A binder for this site had to hold a surface made largely of loops, where exposed tryptophan and tyrosine rings lay among charged side chains and bare backbone groups. It needed to cover the greasy parts without stranding the polar ones. The target was a DUF6429 family protein from a Streptococcus species, and the binder was a helical miniprotein of 91 residues.

The target sequence: MVKRSAEQAQLDLTLALMYLNRFRERLPKSWGDVKAPYQSWKDYDFDVINQLDEDALIYQSSHRAKYITLTEDGIARAKAILSELEIEDFDF

The starting binder: SLTKEEEAEEIAKFMKDALKEYLKNKDDDRYLQIAIFATKFVIAAYKSFKSLTVKQIRSIYREVLSAVEKEGLSDEEIVELFKKKLKEALQ

Here is the predicted structure of the unmutated complex.
Amino acid sequence: MVKRSAEQAQLDLTLALMYLNRFRERLPKSWGDVKAPYQSWKDYDFDVINQLDEDALIYQSSHRAKYITLTEDGIARAKAILSELEIEDFDF
Amino acid sequence: SLTKEEEAEEIAKFMKDALKEYLKNKDDDRYLQIAIFATKFVIAAYKSFKSLTVKQIRSIYREVLSAVEKEGLSDEEIVELFKKKLKEALQ
């Protein structure tokens, strides 16, 4: 098993935490069956947020945004991290 | 089957509705992110536009927002501007 660096661990654990704390907003009924993306609070180190965004694991609308949106790749990686840590994944 | 122009019209109408929802809540950036990603979900059903990326969709929203802030566009003008930007993004 290859050990990850502390820097990579910070990125991975932050992403996993964002996923565990994810939420979906209720959308207007007039939008039909459109699904809201999963979002999470942007309450972490700016360097970590910016790197996750650059890696396309999350999306931030601006550097001043209060929230991030999890991308499909971000969700997949977060689930892989949870599985590696033997943490049960939950659907809310 | 819809033409490219008909697809652009349908997508632009959705984008206008999502933009207006964001404008009701403009201190809350989650609604801009919702607009962008909901549009990505919607576009998947439209063969002419399904290749548009999140970055392209964000750029389109940013450009139309800028125009609305400068000029105060009607709903019809917003739809026409979205249609224009959608087609330009494919070129």
């Amino acid at each position: 098993m290859v050990k990850r660096s502390a820097e990579q661990a910070q990125l991975d654990l932050t992403l996993a935490l964002m996923y565990l704390n994810r939420f979906r907003e209720r959308l207007p009924k007039s939008w039909g069956d459109v699904k809201a993306p999963y979002q999470s609070w942007k309450d972490y180190d700016f360097d970590v947020i910016n790197q996750l965004d650059e890696d396309a694991l999350i999306y931030q609308s601006s550097h001043r945004a209060k929230y991030i949106t999890l991308t499909e790749d971000g969700i997949a990686r977060a689930k892989a991290i949870l599985s590696e840590l033997e943490i049960e994944d939950f659907d809310f | 089957s819809l033409t490219k122009e008909e697809e652009a019209e349908e997508i632009a109408k959705f984008m206008k509705d999502a933009l207006k929802e964001y404008l009701k809540n403009k201190d809350d950036d989650r609604y801009l992110q919702i607009a962008i990603f909901a549009t990505k979900f919607v576009i998947a059903a439209y063969k002419s536009f399904k290749s548009l990326t999140v970055k392209q969709i964000r750029s389109i929203y940013r450009e139309v927002l800028s125009a609305v802030e400068k000029e105060g566009l009607s709903d019809e003008e917003i739809v026409e501007l979205f249609k224009k930007k959608l087609k330009e993004a494919l070129q």

Every structure and binding effect described here was computed, and none was measured. Each candidate was compared with its parent, the best design up to that point.

The first candidate, Arg30Asn with Ala38Leu, gave a large predicted loss. The binder's Arg30 had formed a salt bridge with target Glu25 and lain against Tyr67, while Ala38 had only grazed the target. Asparagine lacks that charge and reach, but the model could not place this candidate reliably, and neither swap could be singled out.

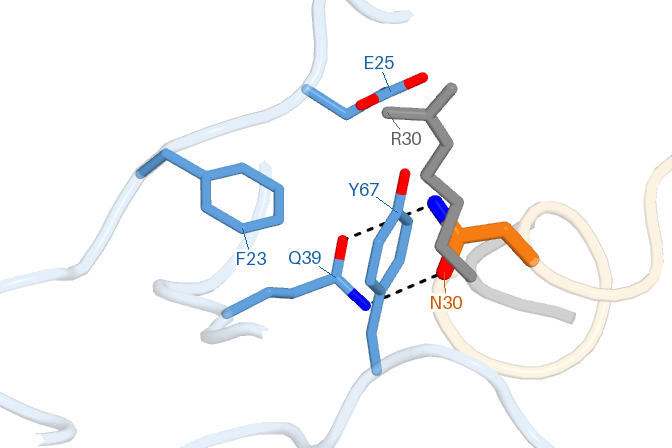
Arg30Asn beside target Phe23, Glu25, Gln39 and Tyr67, with the old side chain gray, the new one orange and target residues blue. Only one of the repeated predictions is pictured each time, with dashes for its possible hydrogen bonds; the text counts only contacts that most of the models share.

With Gln33Lys and Arg58Phe, predicted affinity decreased sharply. The binder's Gln33 had hydrogen-bonded to target Ser61, Thr69 and nearby backbone, and Arg58 to Tyr59. An amide both donates and accepts hydrogen bonds, whereas lysine only donates and phenylalanine does neither. That may have mattered, though no trustworthy complex emerged.

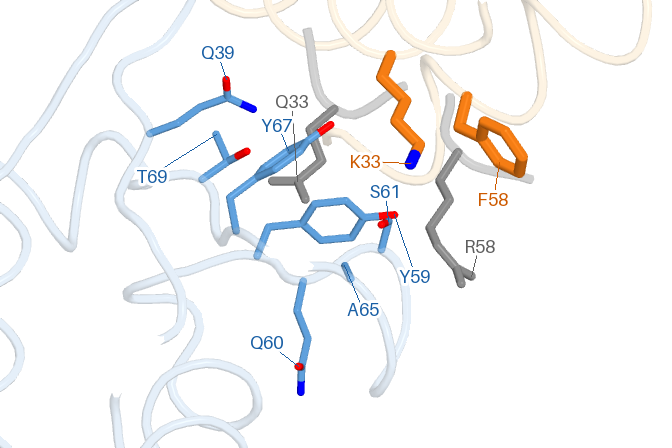
Gln33Lys and Arg58Phe near target Tyr59, Ser61, Tyr67 and Thr69.

Phe41Arg with Arg62Asn made a poorer predicted binder. In the parent, Phe41 rested on target Val34 and Arg62 reached the backbone of target Ser61. Either contact could have suffered, but the new arrangement was too uncertain to tell.

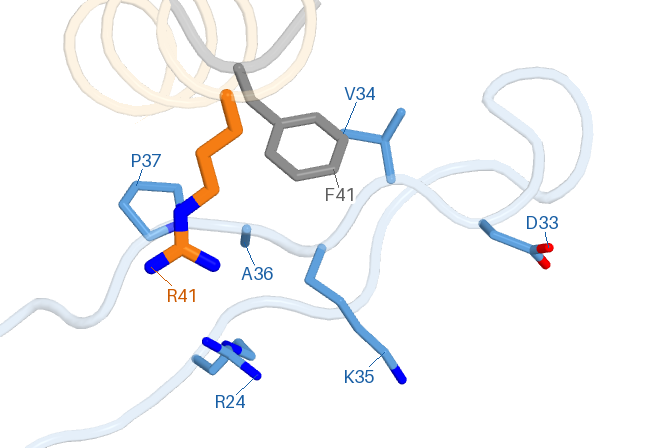
Phe41Arg near target Asp33, Val34 and Lys35.

Arg30Glu and Phe37Tyr left the binder far less likely to bind, by the model, with no dependable placement. The first swap put a negative charge where arginine had paired with target Glu25, plausibly causing repulsion. The second added a hydroxyl to a ring nestled among target Pro37, Tyr59, Thr69 and Thr71.

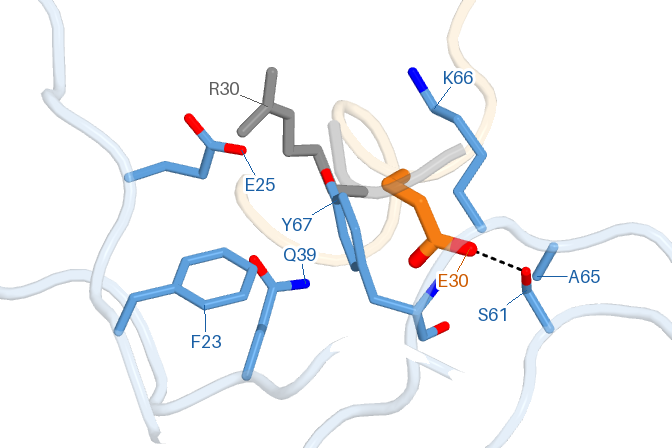
Arg30Glu near target Glu25, Gln39 and Tyr67.

Phe14Asn with Phe37Met produced a large predicted loss. Two binder rings went at once, one from target Trp31 and the other from the patch around target Pro37. Losing their broad, flat surfaces was a plausible cause, although the model settled on no clear binding mode.

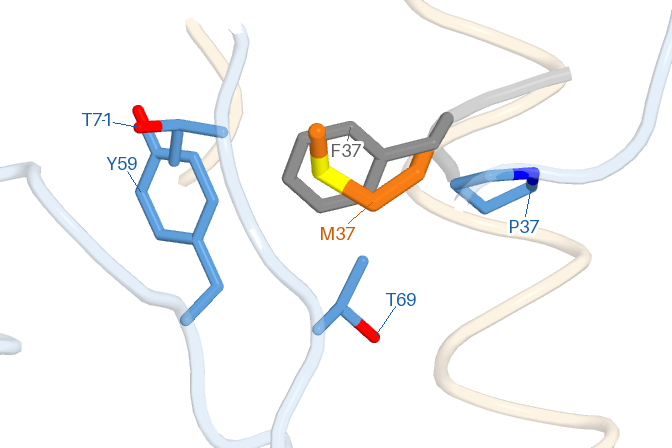
Phe37Met among target Pro37, Tyr59, Thr69 and Thr71.

Predicted affinity decreased with Phe37His and Arg62Leu, and the complex was unresolved. Histidine offered a smaller, more polar ring, and leucine could not hydrogen-bond to the backbone of target Ser61. The patch may have preferred phenylalanine at binder position 37, but every replacement there came with a second swap.

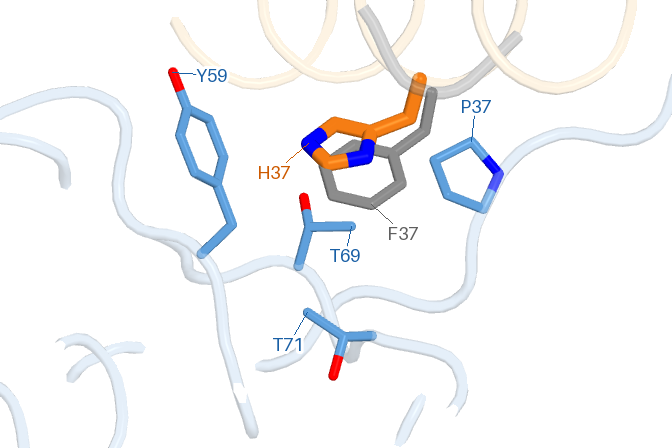
Phe37His among target Pro37, Tyr59, Thr69 and Thr71.

Asp17Lys with Phe41Gln brought a predicted gain. The binder's Asp17 had hardly reached target Trp31, whereas the longer lysine lay against that ring and hydrogen-bonded to the backbone of target Ser30. Gln41 traded phenylalanine's contact with target Val34 for packing on Lys35 and a hydrogen bond to its backbone. Both swaps thus gave the target's backbone a polar partner, and either might have helped. This candidate became the parent.

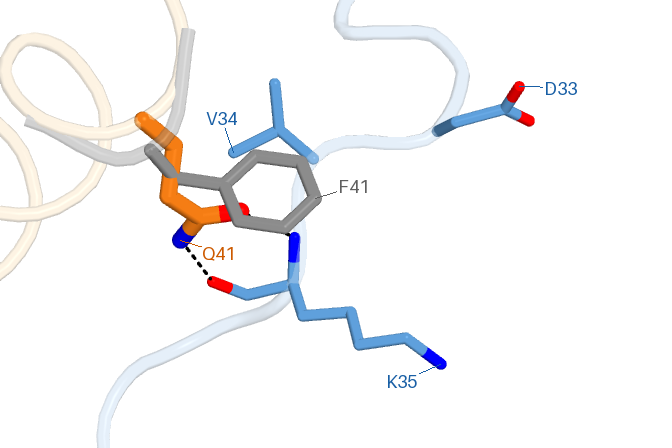
Phe41Gln beside target Asp33, Val34 and Lys35.

Tyr31Trp, on its own, increased predicted affinity. The binder's tyrosine had touched and hydrogen-bonded to target Glu25. Tryptophan gave up that bond but spread across target Glu25, Leu27, Pro28 and the target's own Trp31. The wider nonpolar contact apparently outweighed the lost bond, and the swap was carried forward.

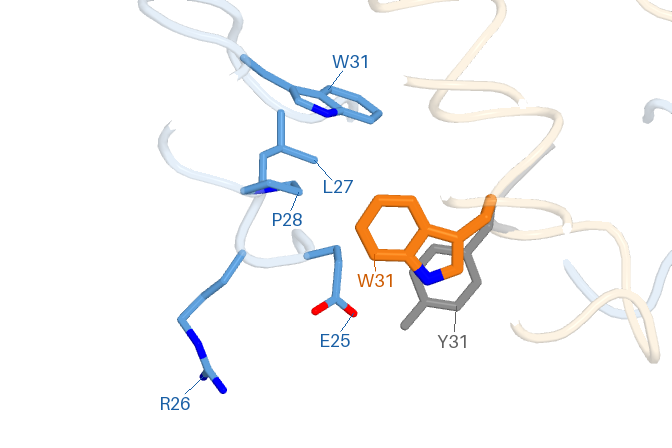
Tyr31Trp near target Glu25, Leu27, Pro28 and Trp31.

Val54Ile with Arg58Lys left predicted affinity essentially unchanged. Both binder positions still leaned on target Tyr59, although lysine lacked arginine's hydrogen bond to it. These conservative swaps seemed to preserve enough of the packing, and the parent stayed.

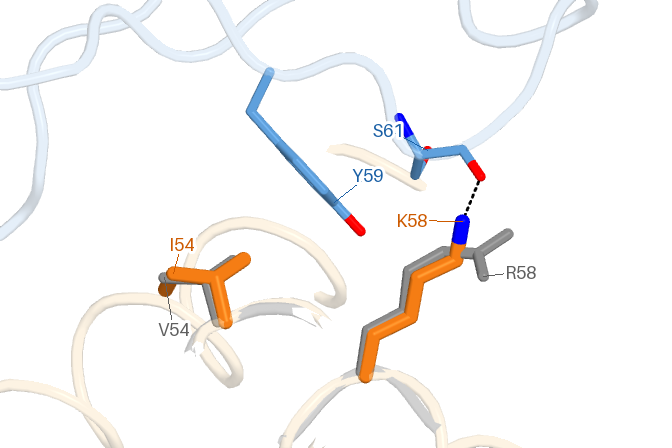
Val54Ile and Arg58Lys near target Tyr59 and Ser61.

Val54Glu was a poorer predicted binder. The binder's valine had sat against target Tyr59, while glutamate found no lasting partner. Since isoleucine had been tolerated, this position appeared to need a nonpolar side chain against the ring.

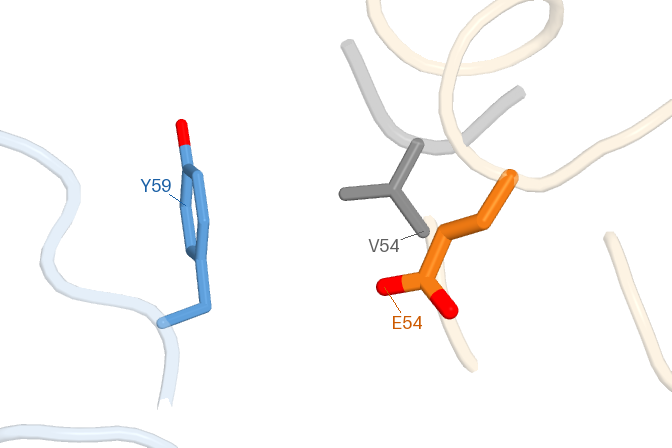
Val54Glu beside target Tyr59.

Glu21Asn together with Trp31Tyr caused a steep decrease in predicted affinity. Binder Asn21 still touched target Trp31, as glutamate had. The restored tyrosine recovered its hydrogen bond to target Glu25 but surrendered Leu27, Pro28 and Trp31. That agreed with the earlier benefit of tryptophan, though the asparagine may have added to the cost.

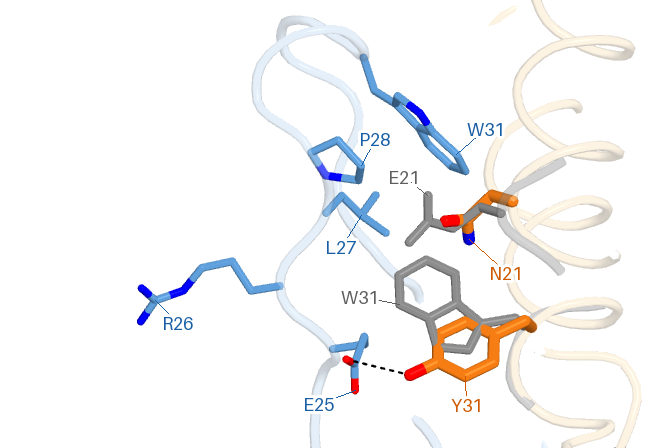
Trp31Tyr and Glu21Asn near target Glu25, Leu27, Pro28 and Trp31.

Phe14Ile made binding less likely, by the model. In the parent, phenylalanine spanned target Trp31 and Val34, but isoleucine reached only the tryptophan. The binder's Trp31 also lost touch with target Pro28, suggesting that the larger ring had helped seat the whole cluster.

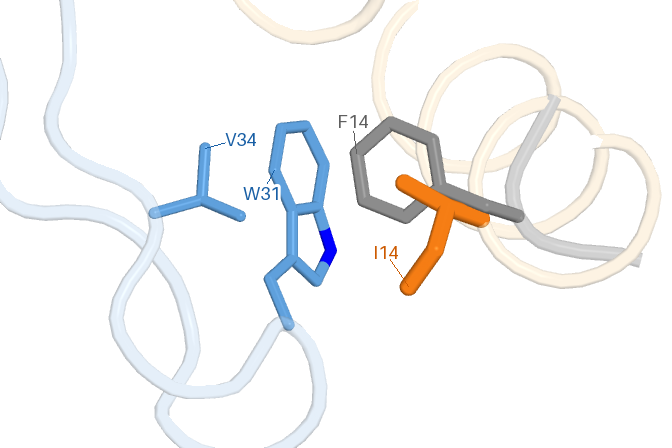
Phe14Ile beside target Trp31 and Val34.

A large predicted loss followed Ile34Lys with Gln41Glu, and the model offered no credible docking. The binder's Ile34 had been enclosed by target Glu25, Trp31, Pro37 and Gln39, where a charge might be costly to bury. Glutamate at 41 also lacked glutamine's hydrogen-bond donor, a possible problem beside the backbone of target Lys35.

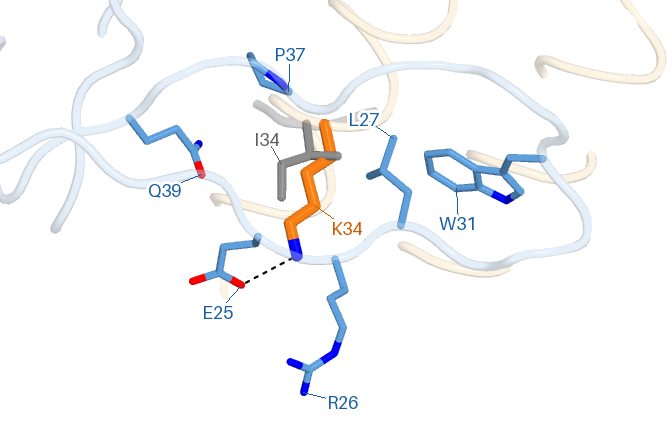
Ile34Lys among target Glu25, Trp31, Pro37 and Gln39.

Phe14Ile combined with Ala38Leu decreased predicted affinity. Binder Leu38 reached target Leu27 and Val34 as well as the Trp31 that alanine had touched, but Ile14 and Ala18 drew away from that ring. The extra bulk at 38 did not make up for the missing phenylalanine.

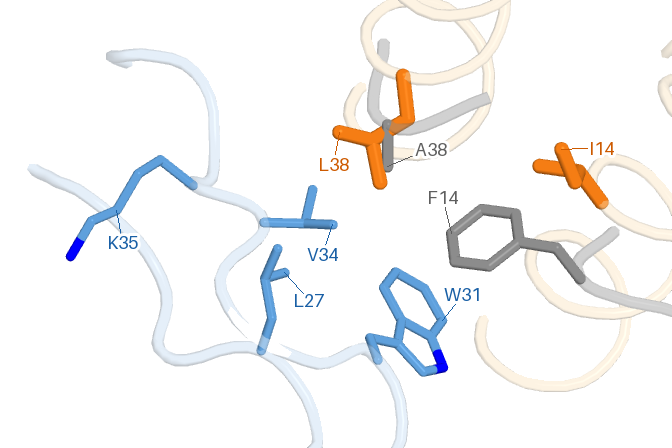
Ala38Leu and Phe14Ile near target Leu27, Trp31 and Val34.

Glu21Ile gave a predicted loss. Isoleucine kept the contact with target Trp31 and added Pro28, while binder Phe14 slipped off target Val34 and Lys17 stopped packing against target Ser30. The contacts gave no clear explanation, but a greasier side chain was evidently not enough.

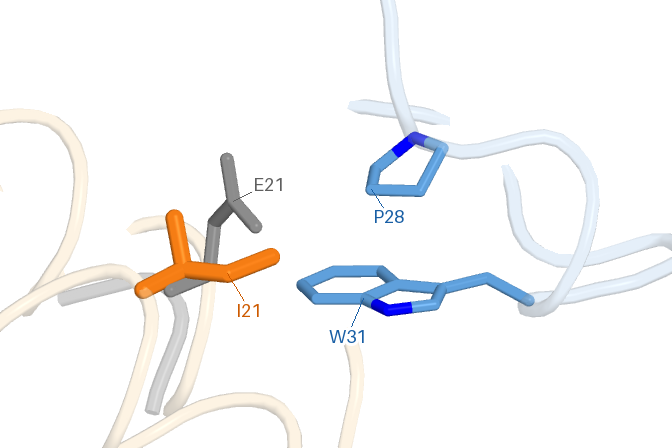
Glu21Ile beside target Pro28 and Trp31.

Asn25Lys with Arg58Asp yielded a better predicted binder, which became the parent. Binder position 25 made no persistent target contact before or after. Asp58, despite its reversed charge, both touched and hydrogen-bonded to target Tyr59, as arginine had. Binder Asp29 regained a bond to the backbone of target Lys66, but that had also happened in poorer candidates, so the contacts left the gain unexplained.

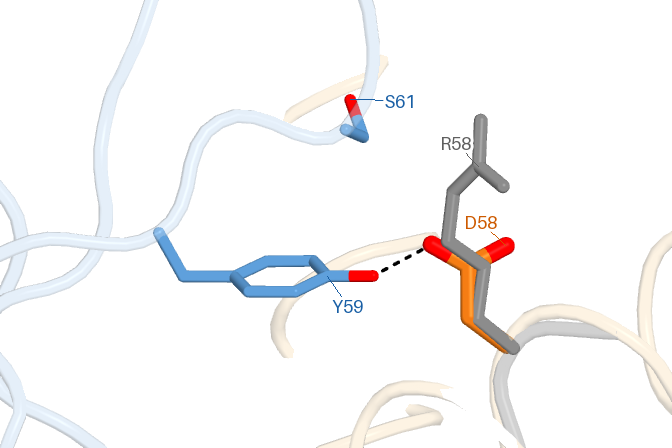
Arg58Asp near target Tyr59 and Ser61.

Ala45Arg made no appreciable difference to predicted affinity. The binder's alanine had stood clear of the target, and arginine formed a salt bridge with target Asp33. An ion pair at the rim competes with water and may add little. The parent was retained.

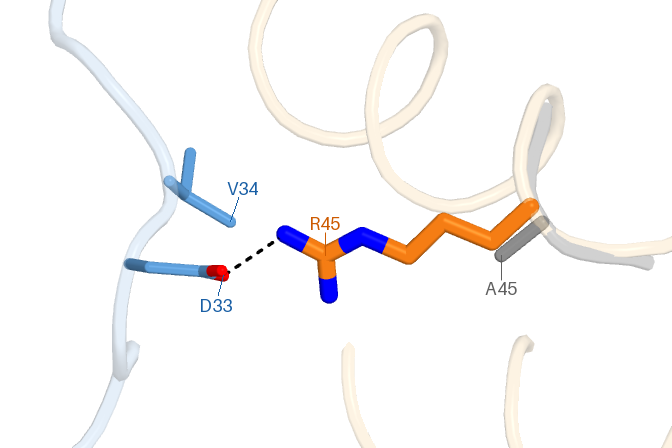
Ala45Arg near target Asp33 and Val34.

The best design overall therefore carried Asp17Lys, Asn25Lys, Tyr31Trp, Phe41Gln and Arg58Asp. It was a far better predicted binder than the start, with a confidently modelled interface.

Its sequence: SLTKEEEAEEIAKFMKKALKEYLKKKDDDRWLQIAIFATKQVIAAYKSFKSLTVKQIDSIYREVLSAVEKEGLSDEEIVELFKKKLKEALQ

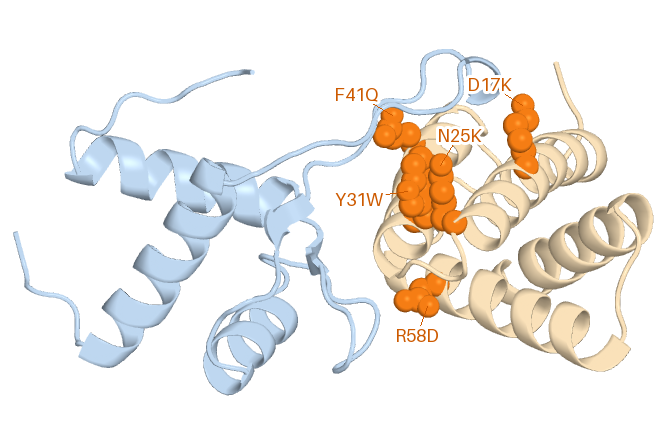
The final complex, with the target pale blue, the binder pale orange and the side chains that differ from the start as orange spheres.

Taken together, the predictions favored large aromatic side chains around target Trp31. Tryptophan at binder position 31 and phenylalanine at 14 had the clearest support, each from a single swap. They also favored a nonpolar residue at binder position 54, against target Tyr59, and glutamate over isoleucine at 21.

On evidence from paired swaps only, they favored keeping binder Ile34 and Phe37 over target Pro37, Arg30 opposite target Glu25, Gln33 for its hydrogen bonds around target Ser61 and Thr69, and Arg62 within reach of the Ser61 backbone. Binder Lys17 and Gln41 appeared to suit the exposed backbone of target Ser30 and Lys35, while position 58 accepted either charge beside target Tyr59.

The changes to avoid, by the model, were shrinking the rings at binder positions 14 and 31, putting an acid at 54 and, less certainly, introducing charge at 33 or 34 or removing the positive charge at 30. An added contact or an extra salt bridge was no guarantee of a predicted gain.